Single changes in a minibinder against an RNase III domain protein

The target is an RNase III domain-containing protein from Euryarchaeota, possibly one domain of a longer chain: MSLEKFGDSFINFVYSLAKSQILGEYDGVKVPNSCLAEALTLSKIESPRRSDKHKKGDFVEKIVAKSWIDGKITEEECVDIIKSAIMKYDLKERNEERKAIIEGFKDLLNEIKKRC

The starting design is a helical minibinder of 89 residues: SEEEALMLLMEILILLNEFYASQQLSARQATGFADRFKRIHKYFLRVQAEGGDPKKLKEIIAQLKALIKDIKEAAEEGLRRQEAEAANN

In silico complex, binder last:
Amino acid sequence: MSLEKFGDSFINFVYSLAKSQILGEYDGVKVPNSCLAEALTLSKIESPRRSDKHKKGDFVEKIVAKSWIDGKITEEECVDIIKSAIMKYDLKERNEERKAIIEGFKDLLNEIKKRC
Amino acid sequence: SEEEALMLLMEILILLNEFYASQQLSARQATGFADRFKRIHKYFLRVQAEGGDPKKLKEIIAQLKALIKDIKEAAEEGLRRQEAEAANN
Repeated sequence: MSLEKFGDSFINFVYSLAKSQILGEYDGVKVPNSCLAEALTLSKIESPRRSDKHKKGDFVEKIVAKSWIDGKITEEECVDIIKSAIMKYDLKERNEERKAIIEGFKDLLNEIKKRC
Repeated sequence: SEEEALMLLMEILILLNEFYASQQLSARQATGFADRFKRIHKYFLRVQAEGGDPKKLKEIIAQLKALIKDIKEAAEEGLRRQEAEAANN
């Protein structure tokens, strides 16, 4: 089991659960790597300068996964942080959802940094 | 061991995401499994903080293995239902 596979699964699960809880209905979502990359750029975490968007998104997955593995943050806390950020958006509208994803993961990354 | 318990916790999250995305688990099932996972995970973190009692870690590993079994059985039933519906269409 690779850290990348776990990180991808973790990200998708916590976002999908947060979205589903807000909408009151099932919605399994694959979080776009580009949204994670943009969230990293907007966050307080110093990002790799020589990496493209794909590598930045992978870096986010690794940060979140390692923080969970190290016991610094729980999946429940991740869901709660993401829910708080995304609940103000119309999640059935794609441009709104993209903004919601970026803000939710920006806030999660900032909380992870604060706990380090 | 703490390492075995952690690997099982990671496996459960991968399985829950995979089976939720493929609709092999209902929203109600996924929520129920996530609630069981959350309780076991919180207990694991407390045991870890208290020094990692081997007897408690063994109990946690057994609970995680049972949860994995239950998730896989539910997902297998879900897959069979999807296949039966496809065969009728």

The site combines a hydrophobic patch with polar surroundings. Target residues F6, F10, F13, W68 and I69, together with M1, meet the binder's first helix. Further along, that helix reaches the target's S16 and S20 and a loop running from G24 to K30. The binder's second helix lies against the target's W68 and its acidic pair, E75 and E76. Every structure and outcome here is a prediction, with no binding experiment behind it. Each step makes one change in the best design so far and is judged against that design.

The first step is M10R, in the binder's first helix, and predicted affinity falls sharply. Methionine lies among the target's M1, F6, W68 and I69, where a flexible, nonpolar side chain can adapt to the surrounding rings. With arginine, the binder can no longer be placed reliably on the target. The likely cause is the cost of burying a charge among hydrophobic groups, and M10 stays.

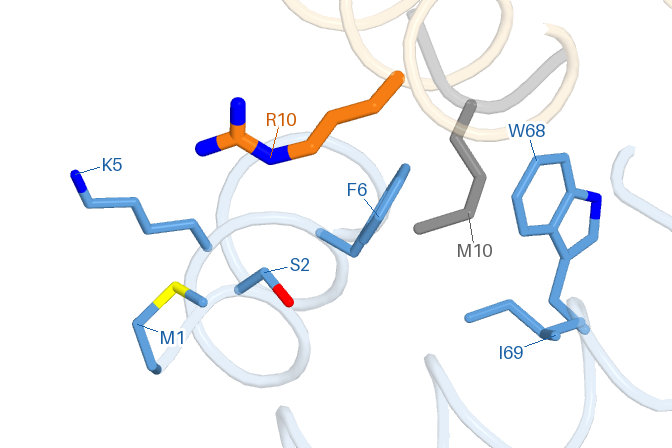
M10R is shown with the old side chain in gray, the new one in orange and target residues, including M1, F6, W68 and I69, in blue. Each close-up shows one of several predicted models, with close polar atoms joined by dashes; the discussion ignores those that don't recur across predictions.

Q23L, in the loop after the first helix, leaves predicted affinity about level. Glutamine and leucine both rest against the target's Y26. Exchanging an amide for a hydrocarbon seems to add little to this contact, so the design keeps Q23.

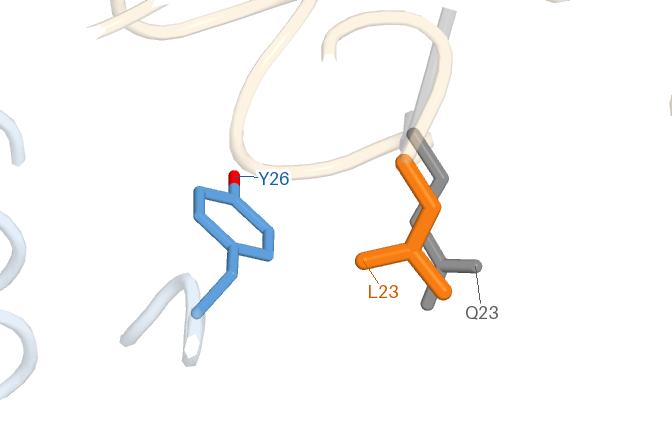
Q23L is shown beside target residue Y26.

In the second helix, F37R is strongly disfavored by the calculation. The phenylalanine ring lies against the target's E75, and one might expect arginine to pair with that acid. Instead, the variant has no dependable bound arrangement from which to read contacts. The ring may supply a shape and nonpolar bulk that opposite charges cannot replace. F37 is retained.

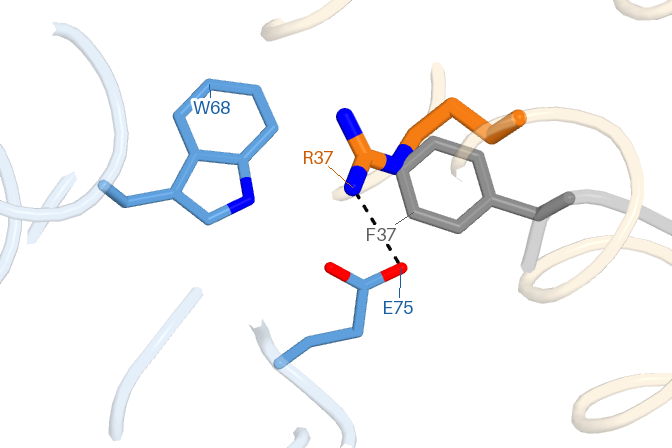
F37R is shown with target residues W68 and E75.

One turn along the same helix, H41E is inferior by the score. Histidine sits against the target's W68 and forms a hydrogen bond to E75. Glutamate makes hydrogen bonds to W68 and the backbone of E75, but it also brings its negative charge close to that of E75, which probably offsets them.

Elsewhere, binder E18 gains a salt bridge to target K5 and binder A30 meets target Y26, while binder N17 loses its packing against target F13 and binder K38 its salt bridge to target E76. These shifts may also contribute, and the histidine stays.

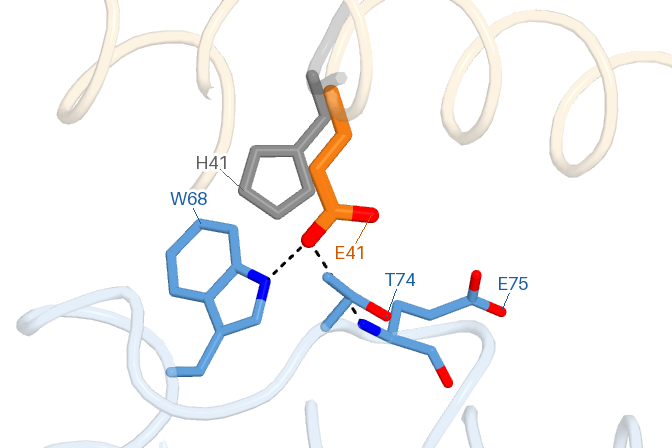
H41E is shown among target residues W68, T74 and E75.

With A21Q, near the end of the first helix, predicted affinity rises by a large margin. Alanine only grazes the target's Y26. Glutamine reaches further, lying against target G28 and making hydrogen bonds to S16 and the backbone of V29. The backbone of binder Q23 also gains a hydrogen bond to target Y26. An amide can both donate and accept hydrogen bonds, which plausibly suits a spot where the target offers a hydroxyl and exposed loop backbone. A21Q is carried forward.

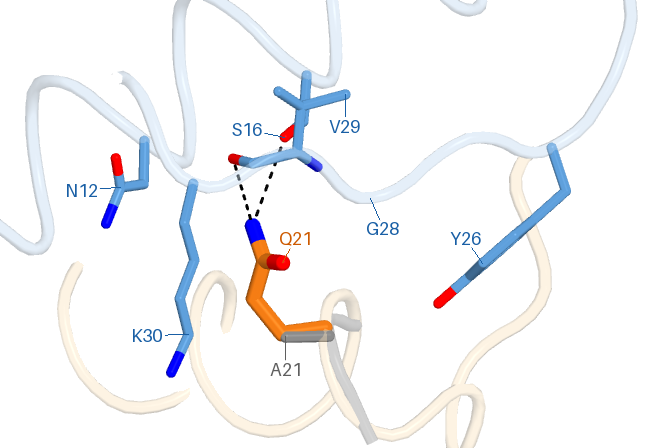
A21Q is shown with target residues including S16, Y26, G28 and V29.

The calculation disfavors the next change, N17S, a turn earlier in the first helix. Asparagine contacts the target's S9, N12 and F13 and forms a hydrogen bond to the backbone of F13. Serine reaches only target S9, touching it and bonding to its backbone. Both side chains are polar, so the difference probably lies in reach: the shorter one covers less of the target helix. N17 remains.

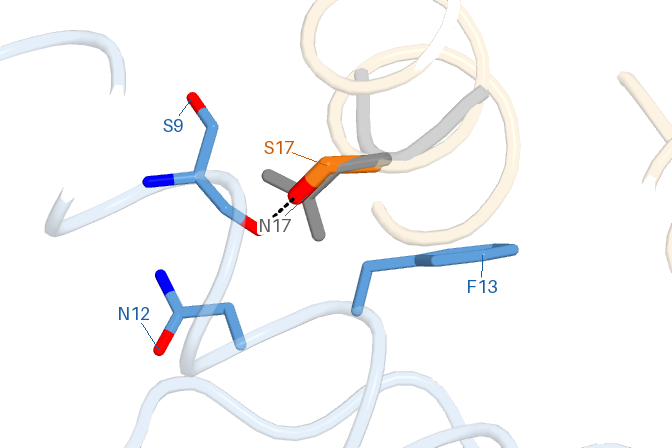
N17S is shown facing target residues S9, N12 and F13.

K38S, in the second helix, is superior by the score. Lysine lies against the target's E76 and forms a salt bridge with it. Serine gives up the bridge, keeps in touch with E76 and makes a hydrogen bond to target E75. Along the same helix, binder T31 gains a hydrogen bond to target Q21, and binder A34 settles against target F13. A backbone hydrogen bond to target Y26 also passes from binder Q23 to binder Q21.

One reading is that a smaller side chain lets the second helix seat more closely, which can be worth more than a salt bridge competing with water. K38S joins A21Q in the best design so far.

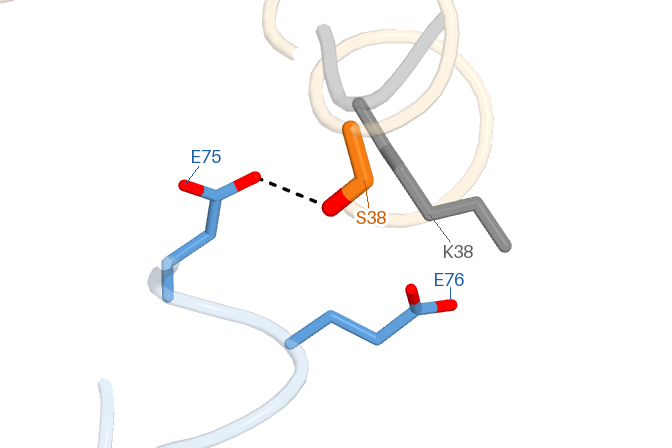
K38S is shown with target residues E75 and E76.

At the start of the second helix, A27L raises predicted affinity. Alanine makes only glancing contact with the target's S20, E25 and Y26, whereas leucine fits against target S20, Q21, G24 and E25, where a helix gives way to a loop. These residues are not hydrophobic, but their backbone and side-chain carbons still offer a surface, and leucine appears to fill space that alanine leaves open. The change is kept alongside A21Q and K38S.

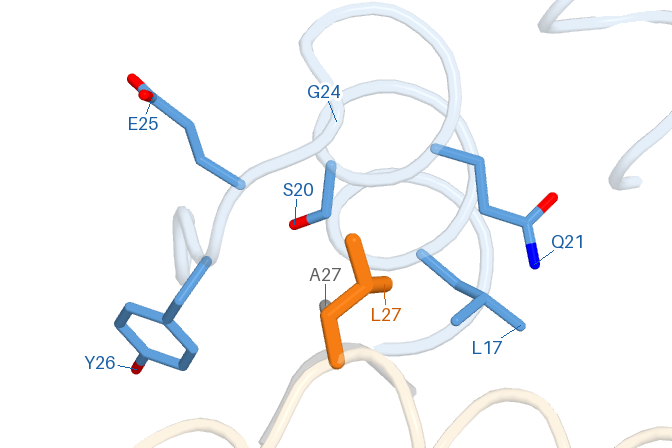
A27L is shown with target residues including S20, Q21, G24 and E25.

K42R, further down the second helix, is neither favored nor disfavored. Lysine forms a salt bridge with the target's E76, and arginine does the same. Its broader charged group brings no evident advantage, so K42 stays.

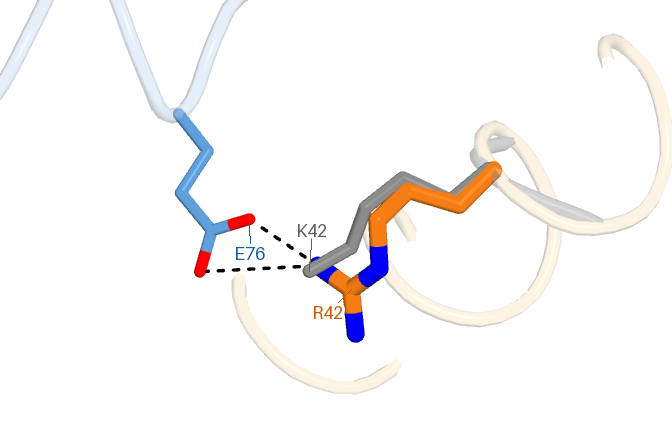
K42R is shown beside target residue E76.

Predicted affinity holds about steady with L25I, in the loop between the first two helices. Leucine just brushes the target's Y26, and isoleucine has no consistent contact. Packing between binder Y20 and target G28 is lost, as is that between binder A34 and target F13, apparently at little cost. The change is not adopted.

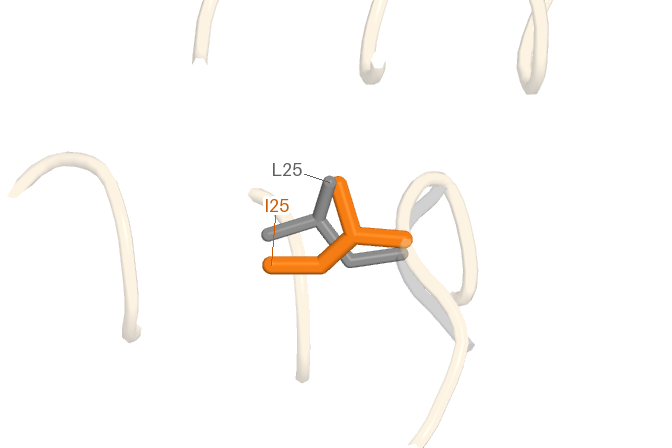
L25I is shown with no target residue near enough to draw.

K42H returns to the second helix and comes out about even by the score. Histidine, shorter and mostly uncharged, loses the salt bridge to the target's E76 and finds no lasting contact in its place. Taken with the arginine result, this suggests that the bridge contributes little, however attractive it looks in a structure. The design keeps lysine.

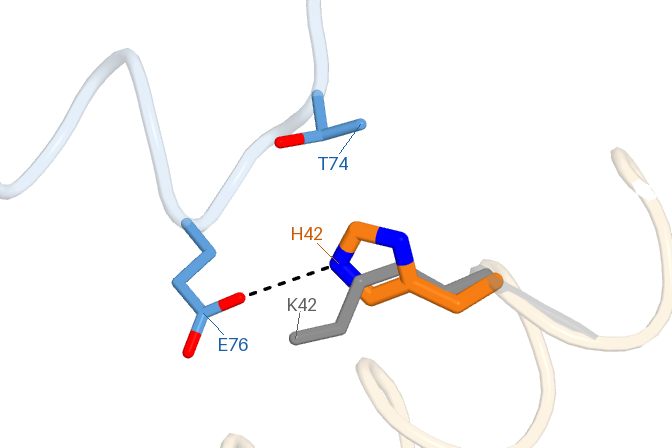
K42H is shown with target residues T74 and E76.

In the third helix, A62E makes no clear difference to predicted affinity. Neither alanine nor glutamate stays in contact with the target, so the added charge presumably has little to act on. A62 is retained.

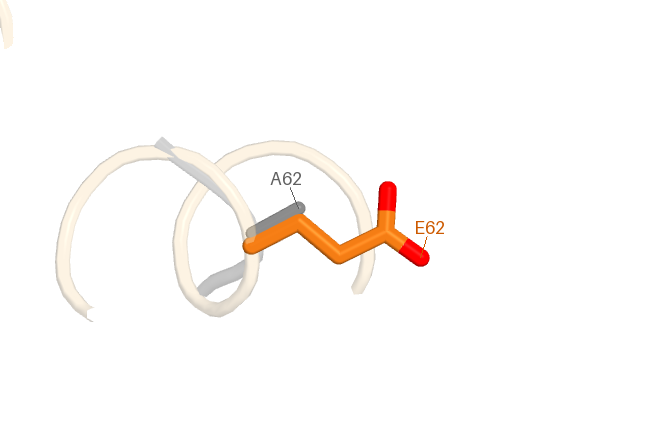
A62E is shown without target residues, as none lies close enough.

L13P, in the middle of the first helix, is roughly equal by the score to the best design so far. Leucine contacts the target's F6, F10 and W68, and proline keeps the two phenylalanines. Binder L6 and L9 also come away from target W68, and binder S38 stops packing against target E76. In exchange, binder N17 meets target N12 and binder A30 meets target F13.

Proline lacks the backbone hydrogen that a helix needs and usually strains it. The contacts do not readily explain why it is tolerated here, so the result is a poor basis for a general rule. L13 stays.

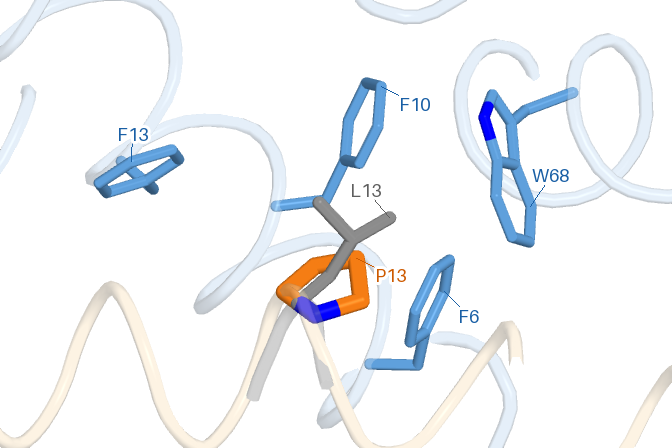
L13P is shown among target residues F6, F10, F13 and W68.

The calculation is indifferent to L45E, late in the second helix. Both leucine and glutamate only skim the target's G71 and T74. At this edge of the site a charge can probably remain in water, and the change is left aside.

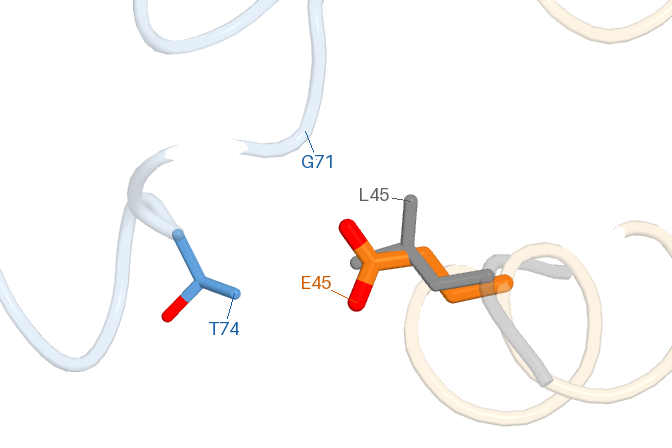
L45E is shown near target residues G71 and T74.

With L9F, in the first helix, predicted affinity is essentially unchanged. Phenylalanine lies against the target's W68 as leucine does. Binder S38 moves its hydrogen bond from target E75 to E76 and loses its packing there, while binder H41 loses contact with target T74. Pairing a ring with the tryptophan yields no apparent net gain, and L9 remains.

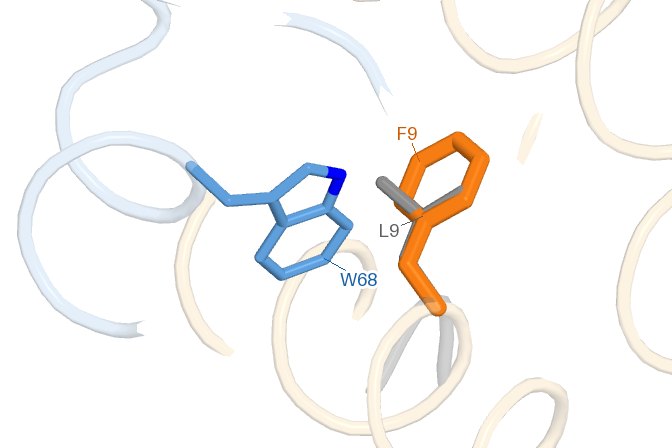
L9F is shown beside target residue W68.

Q23M, in the loop after the first helix, is neither superior nor inferior by the score. Methionine rests on the target's Y26, just as glutamine does and as leucine does in the earlier variant. This contact seems to accept polar and nonpolar side chains of similar size, and Q23 is kept.

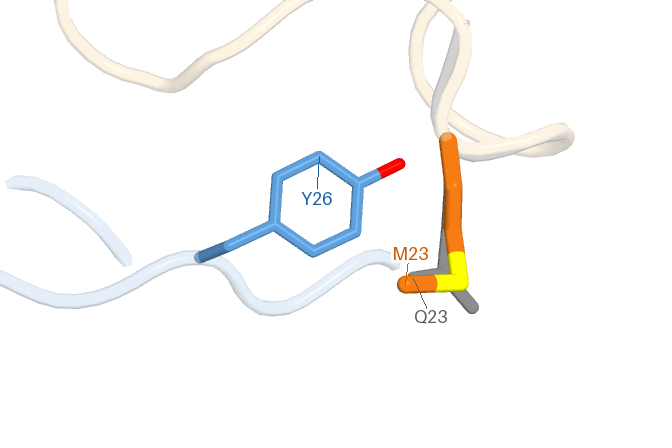
Q23M is shown next to target residue Y26.

L27V, at the start of the second helix, leaves predicted affinity about where it is. Valine keeps leucine's contacts with the target's S20 and E25, gives up target Q21 and G24, and adds Y26. Either branched side chain seems large enough to engage a surface that alanine hardly reaches. Leucine stays.

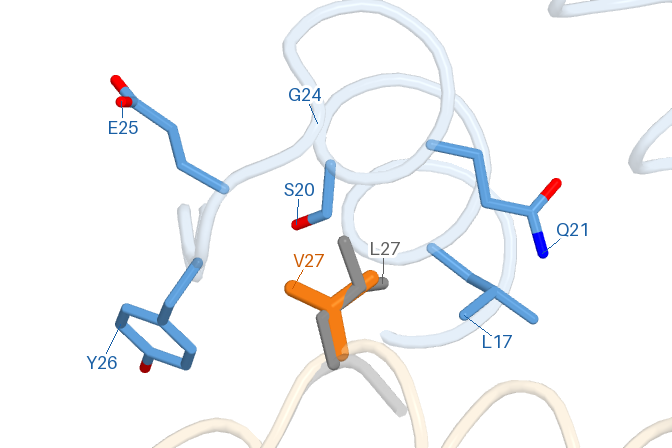
L27V is shown with target residues including S20, Q21, G24, E25 and Y26.

The best design overall carries A21Q, K38S and A27L. It is far superior to the start by the score, and its interface is predicted with confidence. Its sequence is: SEEEALMLLMEILILLNEFYQSQQLSLRQATGFADRFSRIHKYFLRVQAEGGDPKKLKEIIAQLKALIKDIKEAAEEGLRRQEAEAANN

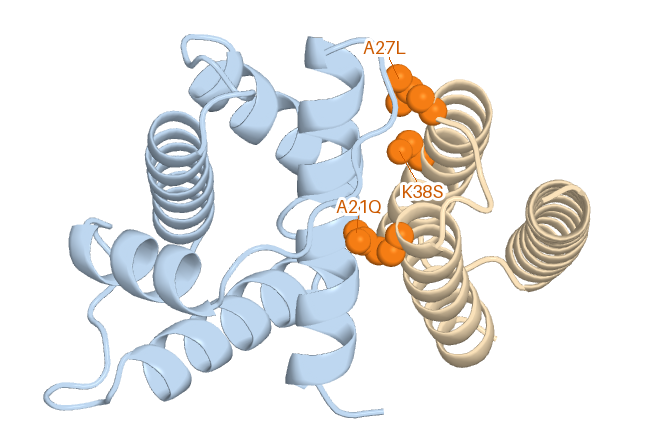
The final complex is shown with the target in pale blue, the binder in pale orange and the side chains that differ from the start as orange spheres.

Against this target, the predictions favor a first helix with a nonpolar face followed by polar side chains of sufficient reach. Binder L6, L9, M10, L13, I14 and L16 cover the hydrophobic patch, with methionine strongly preferred to arginine at position 10 and some freedom at positions 9 and 13. Amides suit binder positions 17 and 21, where asparagine bonds to the backbone of target F13 and glutamine links target S16 and V29. Binder Y20 makes broad contact in the same region, although no step tests it.

On the binder's second helix, the predictions favor a medium-sized nonpolar residue such as leucine or valine at 27, phenylalanine at 37, a small polar serine at 38 and histidine at 41. Binder positions 23, 25, 42, 45 and 62 respond little to the changes tried. The calculation argues against arginine at 10 or 37, an acid at 41 beside the target's E75, and short side chains at 17, 21 or 27. Even at the target's acidic pair, it appears to reward close fit and hydrogen bonds more than positive charge.